Variants of a nanobody designed against an Acinetobacter AlpA family regulator

The target was an AlpA family transcriptional regulator from Acinetobacter.

Target sequence: MRKLRLTKKEVCYMLSIKADKLRKLIIEDETFPRPIKDGQNRQSPVYFDLNAIEAWWQSRLENSLNNYV

Starting nanobody, numbered sequentially along its chain: DVQLVESGGGLVQAGGSLRLSCAASGFTVSEAIMYWGRQAPGKGREWVSFILPGEGFTAYASSVKGRFTISRDNAKNTLYLQMNNLKPEDTALYYCAKVDDFSSSGIHASWGQGTQVTVSS

Computed backbone of the complex, before any changes:
């Protein structure tokens, strides 16, 4: 079953990164998909759209200057 | 110790098919971002296809979409590239790669020595 909303842990697994790297991507990379809050509280869980994460990775690989003619 | 060993290349006539294999050790293929790239003589490297961990979202460069299929066999810890309807333009050294890290400046990957694919008309 294809999950449409991902937790931080699931994004880390999907991109093979640790939590600190994900935190840096969210803060420092304006192109990285924005987390979506599910709730009104500051502690409410955040989610990521699956399709946005997949598209972001594809664009990053395509834009890698070391691998392009 | 990450090791990637490509095989399955060769000389094939246009319209033919080949299946490339990438035997991996030192990591679990299903838990990594893996990709196939290629480099034609006198050209830079280009990406061909990638597969993400878990359910394995895949994507393809426009030049190979509909003709190439990336897959993996988790029991054998092996990545595959099925190449159908091959064209002379597909002639290149094909390599598999494991993404080690990425940043704003690029993607850092481990890759194997590659396997040559030569497509004659």

All structures and effects on binding described here were computed, and none was measured in a laboratory.

With G54W/F57N, the predicted association with the target seemed to hold at the level of the starting design, the initial baseline. In the binder's CDR2, Gly54 had only grazed target Tyr13, whereas Trp54 packed against it and hydrogen-bonded to its backbone. Binder Phe57 had rested on target Glu54, and Asn57 made a hydrogen bond there instead. The two effects may have been small or may have cancelled, and neither change was kept.

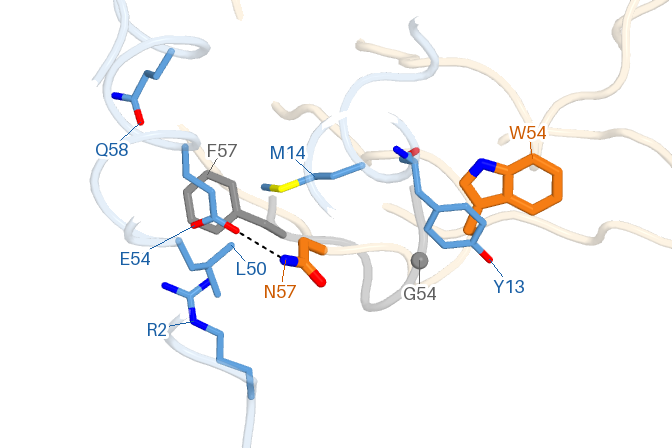
G54W and F57N near target Tyr13, Met14 and Glu54, with old side chains in gray, new ones in orange and target residues in blue. These views use one predicted model apiece and draw its polar contacts as dashes; the text counts only contacts that most of the models share.

Predicted affinity for the E31S/I107Q variant went down sharply. In the baseline, CDR1 Glu31 made a backbone hydrogen bond to target Ser16, and CDR3 Ile107 lay against target Trp57, Arg60, Leu61 and Ser64. The variant could not be placed reliably. Since serine retains the backbone, the polar glutamine on a partly hydrophobic helix face was the likelier cause.

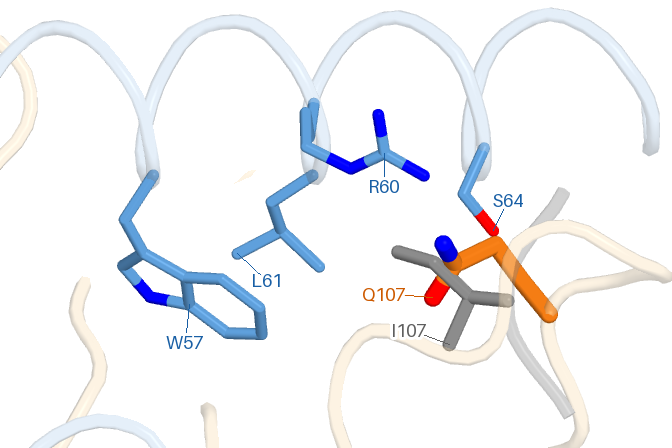
I107Q beside target Trp57, Arg60, Leu61 and Ser64.

The computed annotation for E55V/S103Q was affinity-neutral. CDR2 Glu55 had brushed target Arg2, and Val55 found no lasting partner. In CDR3, Gln103 preserved the backbone hydrogen bond from Ser103 to target Arg60. Neither original side chain appeared to contribute much, and the baseline was retained.

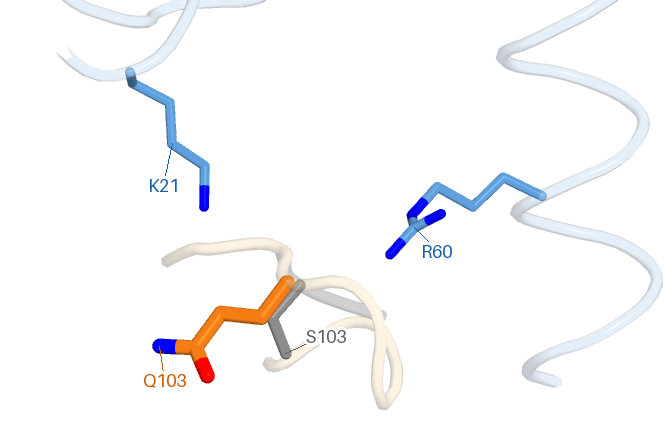
S103Q with target Lys21 and Arg60.

The predicted binding call for F50L/F102L was a loss. CDR2 Phe50 had covered target Trp57, Gln58 and Leu61, while CDR3 Phe102 sat among target Leu15, Ile17, Lys21, Leu25, Trp56 and Trp57. Leucine is hydrophobic but lacks the broad ring, so it may have filled these sites less well, although no dependable pose was available to show this.

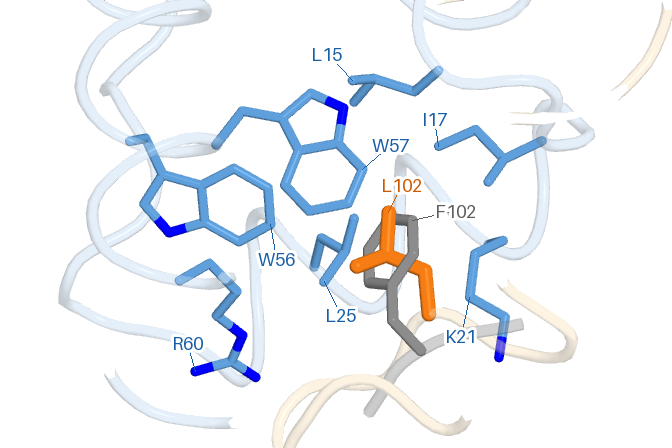
F102L among target Leu15, Ile17, Leu25, Trp56 and Trp57.

With I33W/F57Y, the modelled association seemed to deteriorate. CDR1 Ile33 had fitted against target Leu15 and Trp57, and binder Phe57 against target Glu54. The new contacts were uncertain. A bulky indole at position 33 could have crowded the interface, but its effect could not be separated from that of the tyrosine.

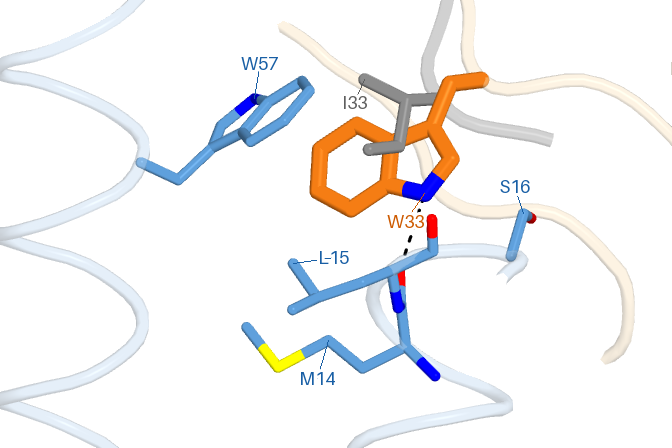
I33W near target Met14, Leu15, Ser16 and Trp57.

Predicted affinity for the F50N/D101V variant went down. The changes removed the binder's Phe50 ring from target Trp57, Gln58 and Leu61, along with the CDR3 Asp101 carboxylate that formed a salt bridge with target Lys21. No trustworthy complex emerged, and lost packing, lost charge pairing or both could have been responsible.

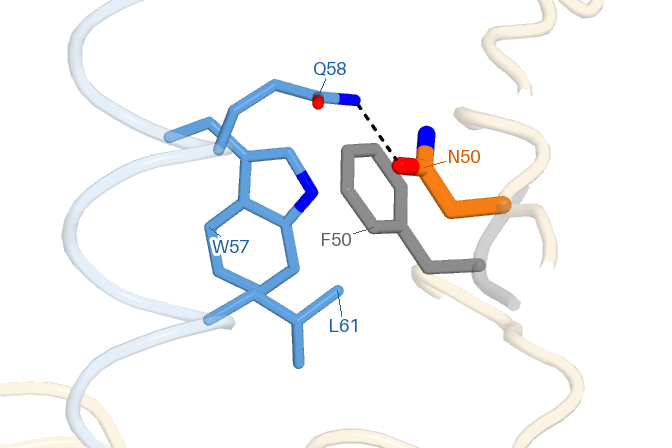
F50N beside target Trp57, Gln58 and Leu61.

Y35H/F102M was annotated in the prediction as affinity-reducing. CDR1 Tyr35 had leaned on target Leu61, and binder Phe102 had occupied the hydrophobic pocket around target Trp56 and Trp57. The variant's placement was unresolved. A smaller histidine and a flexible methionine would each plausibly offer less well-defined packing than the rings they replaced.

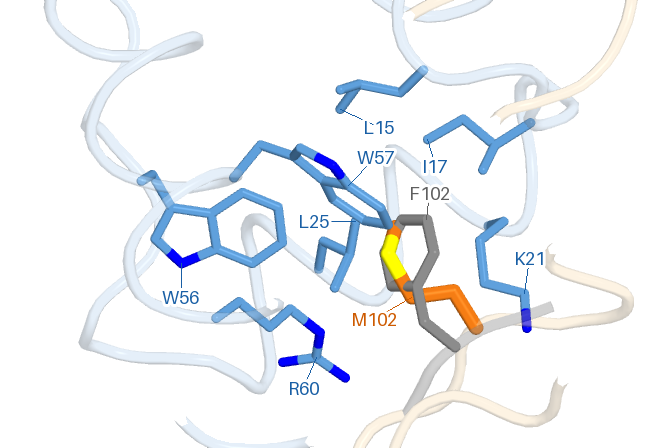
F102M among target Ile17, Lys21, Leu25, Trp56 and Trp57.

The computed binding call for E55G/T58I was essentially no change. In CDR2, Gly55 gave up the marginal contact of Glu55 with target Arg2, and neither Thr58 nor Ile58 engaged the target consistently. Elsewhere, binder Trp47 gained a hydrogen bond to target Glu62, and binder Phe57 and Trp111 reached target Met14 and Tyr68, respectively. These additions brought no evident benefit, and the starting design remained the baseline.

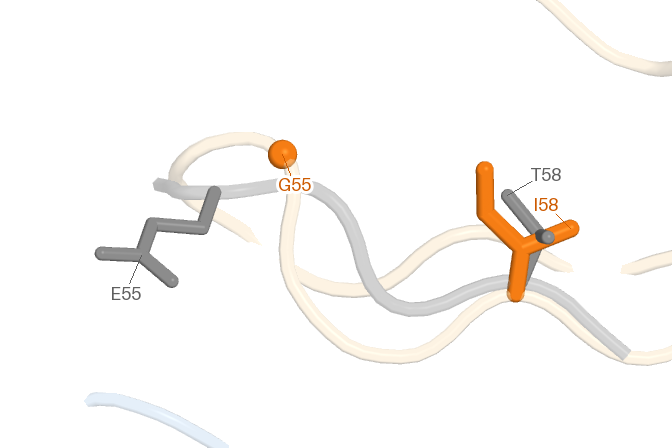
E55G and T58I, with the old binder superimposed on the new pose and no target residue near enough to draw.

With Y35K/F102Y, the predicted association seemed to deteriorate severely. Lys35 put a charge where the binder's tyrosine had met target Leu61, and Tyr102 added a hydroxyl to the ring enclosed by target Leu15, Ile17, Leu25, Trp56 and Trp57. The cost of burying polar groups was a reasonable explanation, though the variant had no reliable pose.

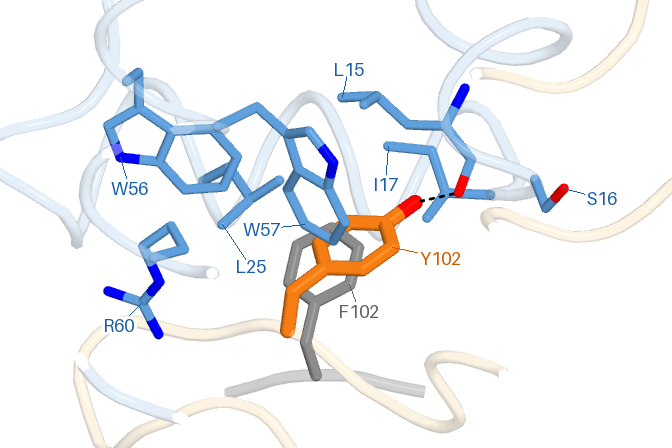
F102Y among target Leu15, Ile17, Leu25, Trp56 and Trp57.

Predicted affinity for the P53A/F57Y variant went up. CDR2 Pro53 had packed against target Tyr13 and Met14, whereas Ala53 formed a backbone-to-backbone hydrogen bond with Met14, possibly because alanine has the amide hydrogen that proline lacks. Binder Tyr57 kept the contact of Phe57 with target Glu54 and extended to target Arg2, Met14 and Leu50. Either change could have helped, and both entered the new baseline. The result also pointed toward Trp33 as the difficulty in I33W/F57Y.

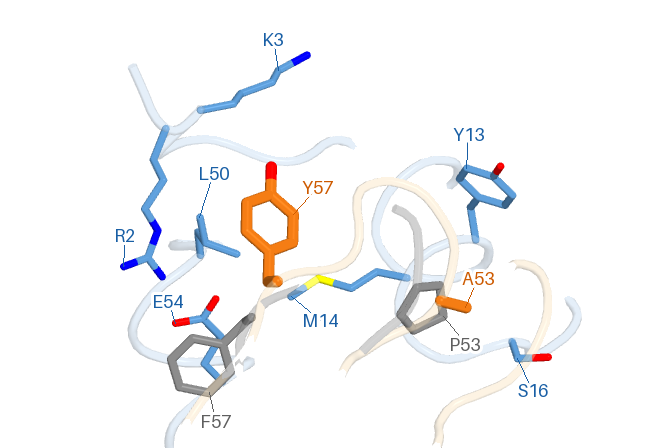
P53A and F57Y with target Arg2, Tyr13, Met14, Leu50 and Glu54.

The computed annotation for L52Y/S103D was affinity-enhancing. CDR2 Leu52 had contacted target Met14 and Trp57. Tyr52 additionally reached target Leu15 and Glu54 and hydrogen-bonded to the Glu54 backbone. Binder Asp103 kept the backbone bond to target Arg60, and binder Phe102 gained packing against target Lys21. Broader aromatic coverage and a negative charge near the arginine were both plausible contributors, and the pair was carried forward.

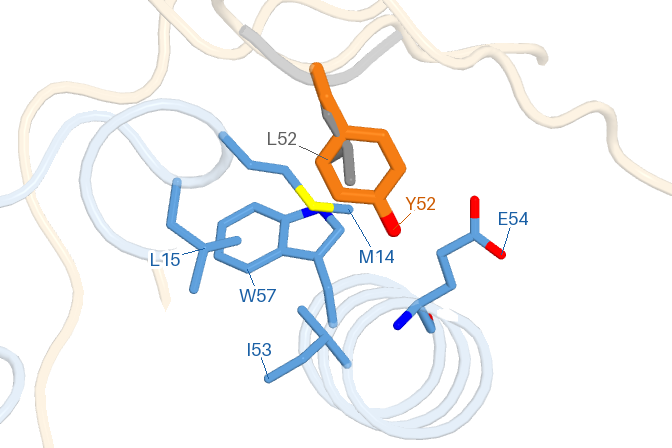
L52Y beside target Met14, Leu15, Glu54 and Trp57.

The predicted binding call for F102L/G106Y was a large loss. Binder Leu102 retained the backbone bond to target Lys21 and touched target Leu15, Ile17 and Trp57, but lost the ring's packing against Lys21, Leu25 and Trp56. CDR3 Gly106 had skimmed target Arg60, and Tyr106 only skimmed Arg60 and Ser64. An underfilled pocket seemed the likeliest cause, and a new backbone bond from binder Ser104 to target Arg60 did not compensate.

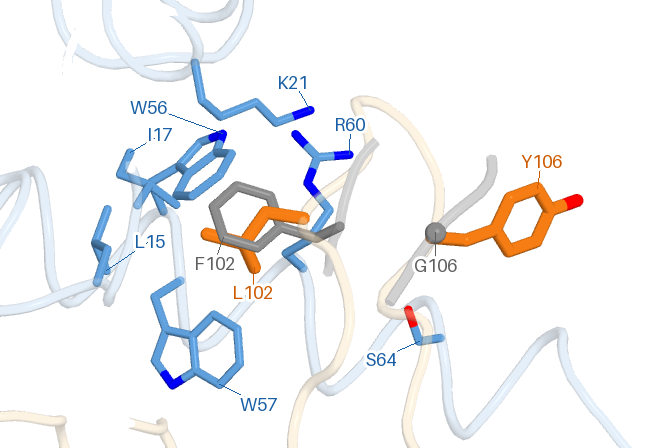
F102L and G106Y with target Ile17, Lys21, Trp56, Trp57, Arg60 and Ser64.

With F50W/D101Y, the modelled association seemed to deteriorate greatly. Binder Trp50 stayed on target Trp57 and Gln58 but, unlike Phe50, missed Leu61. Binder Tyr101 made no stable contact in place of the salt bridge to target Lys21. Binder Ile107 also left target Ser64, while framework Trp47 gained a hydrogen bond to target Glu62. The missing charge pair and a poorer ring fit may both have mattered.

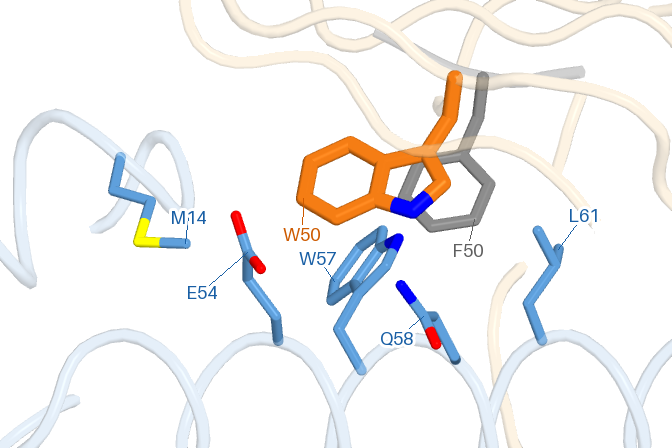
F50W near target Glu54, Trp57, Gln58 and Leu61.

Predicted affinity for the A53L/D101Q variant fell steeply. Binder Leu53 packed against target Tyr13, Met14 and Ser16 but lacked the backbone bond of Ala53 to Met14. Neutral Gln101 reduced the binder's salt bridge with target Lys21 to a glancing contact. Binder Glu31, Tyr52 and Ile107 lost interactions with target Ser16, Leu15 and Ser64, respectively, although the bond from binder Trp47 to target Glu62 appeared again. The scattered losses suggested a shift in how the binder was seated.

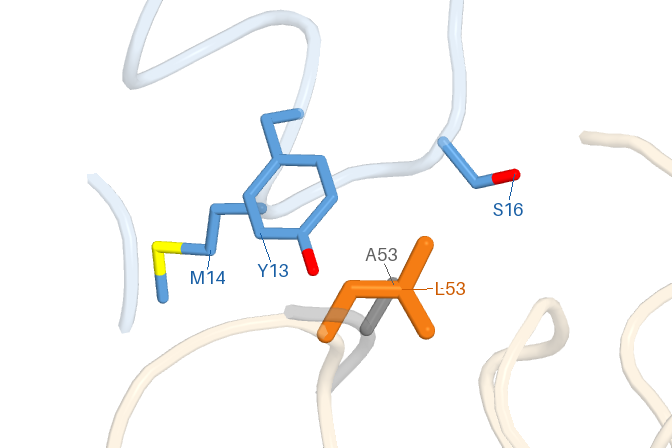
A53L beside target Tyr13, Met14 and Ser16.

A32K/Y52F was annotated in the prediction as affinity-enhancing. CDR1 Lys32, like Ala32, made only slight contact with target Ser16. Binder Phe52 kept the packing of Tyr52 against target Met14, Leu15, Glu54 and Trp57 without its hydrogen bond, and framework Trp47 gained one to target Glu62. The tyrosine hydroxyl therefore looked dispensable, but the contacts did not clearly explain the gain. Both changes joined the baseline.

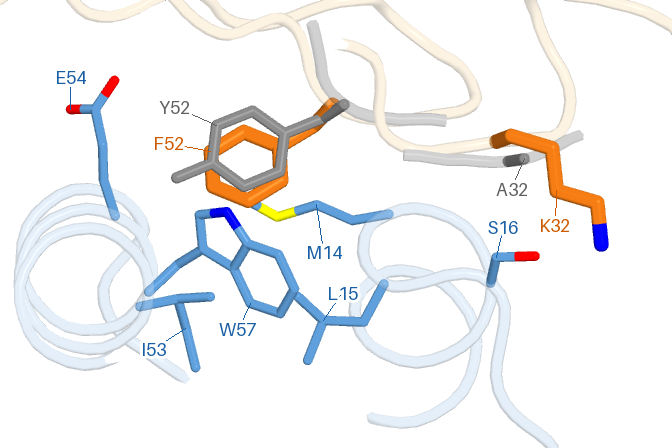
A32K and Y52F with target Met14, Leu15, Ser16, Glu54 and Trp57.

The computed binding call for F52L/V99I was a large loss. Returning binder position 52 to leucine preserved contact with target Met14 and Trp57 but gave up Leu15 and Glu54. In CDR3, Ile99 met target Trp57 just as Val99 had. This was consistent with a preference for a ring at position 52, although crowding by the larger isoleucine could not be excluded.

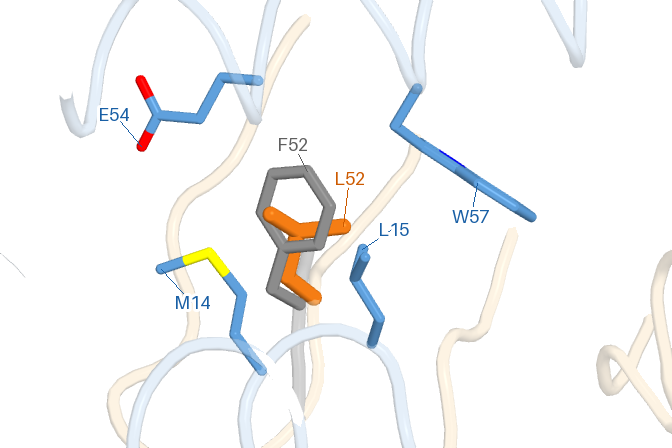
F52L beside target Met14, Leu15, Glu54 and Trp57.

With Y57F/F102W, the predicted association seemed to weaken. Binder Phe57 retained target Met14 and Leu50 but lost Leu6, which Tyr57 reached in this baseline. Binder Trp102 kept all the contacts of Phe102 and added target Leu15. The indole may have been too large for a comfortable fit, or the missing hydroxyl at position 57 may have outweighed any benefit.

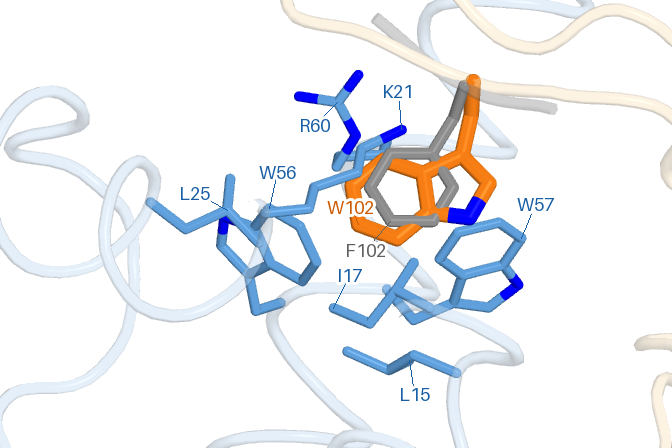
F102W among target Leu15, Ile17, Lys21, Leu25, Trp56 and Trp57.

Predicted affinity for the F50V/D103I variant went down. Binder Phe50 had spanned target Glu54, Trp57 and Gln58, whereas the shorter Val50 reached only Trp57. Binder Ile103 lost the backbone bond of Asp103 to target Arg60, and the adjacent Phe102 no longer packed against target Lys21. Reduced helix coverage and a disturbed CDR3 were both possible causes.

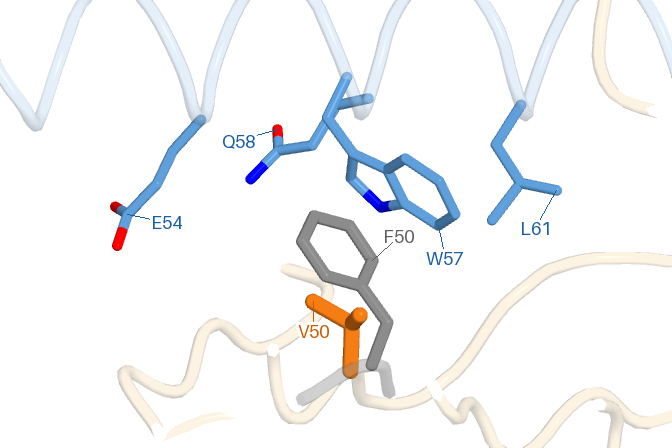
F50V near target Glu54, Trp57, Gln58 and Leu61.

The computed annotation for Y57S/F102A was strongly affinity-reducing. Binder Tyr57 had covered target Leu6, Met14 and Leu50, and binder Phe102 had filled the space among target Ile17, Lys21, Leu25, Trp56 and Trp57. No credible pose was obtained. Serine and alanine were presumably too small to stand in for these rings, and the baseline was retained.

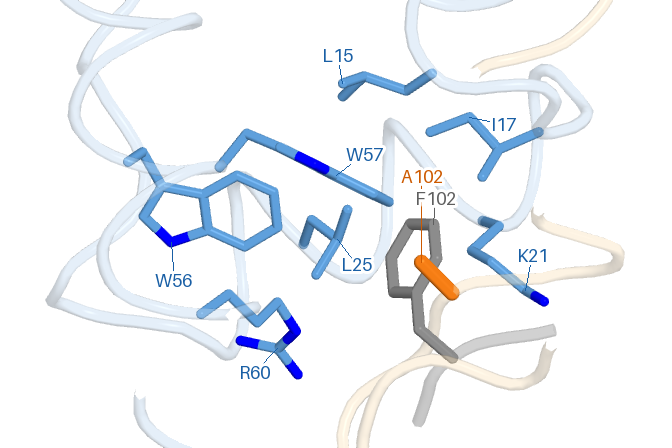
F102A among target Ile17, Lys21, Leu25, Trp56 and Trp57.

The best design overall carried A32K/L52F/P53A/F57Y/S103D. It ranked far above the starting nanobody in predicted binding, and its interface was modelled with confidence.

Final sequence: DVQLVESGGGLVQAGGSLRLSCAASGFTVSEKIMYWGRQAPGKGREWVSFIFAGEGYTAYASSVKGRFTISRDNAKNTLYLQMNNLKPEDTALYYCAKVDDFDSSGIHASWGQGTQVTVSS

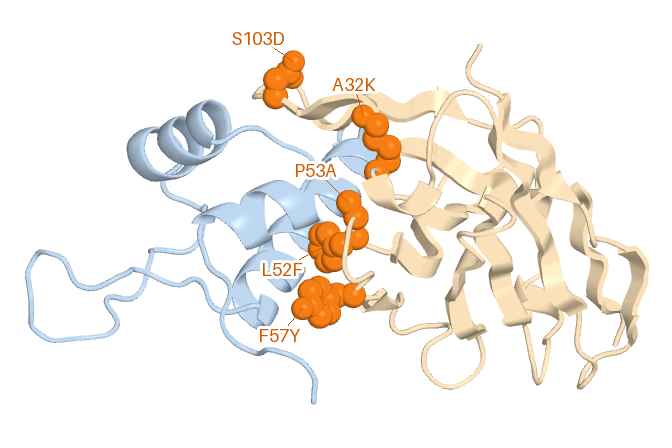
The whole final complex, with the target in pale blue, the binder in pale orange and side chains that differ from the start as orange spheres.

Overall, the predictions favored a binder that surrounded target Trp57 and the neighboring Met14 and Leu15 with hydrophobic side chains. On the binder, this meant phenylalanine at 102 for the pocket, phenylalanine at 50 along the helix, and a ring at 52, with phenylalanine in the best design. Binder Ile33, Tyr35, Trp47, Val99 and Ile107 completed the packing around target Trp57 and Leu61. At the edges, the favored binder had a small Ala53 sharing a backbone bond with target Met14, Tyr57 over target Leu6 and Leu50, and an acidic Asp101 paired with target Lys21. Its backbone bond to target Arg60 persisted with serine, glutamine or aspartate at 103, while its positions 55 and 58 appeared tolerant.

The predictions disfavored variants with smaller, larger or more polar replacements for binder Phe50 or Phe102, no charge at 101, added bulk at 33, leucine at 53, histidine or lysine at 35, or glutamine at 107. Because every variant combined two changes, these single-position preferences remained inferences.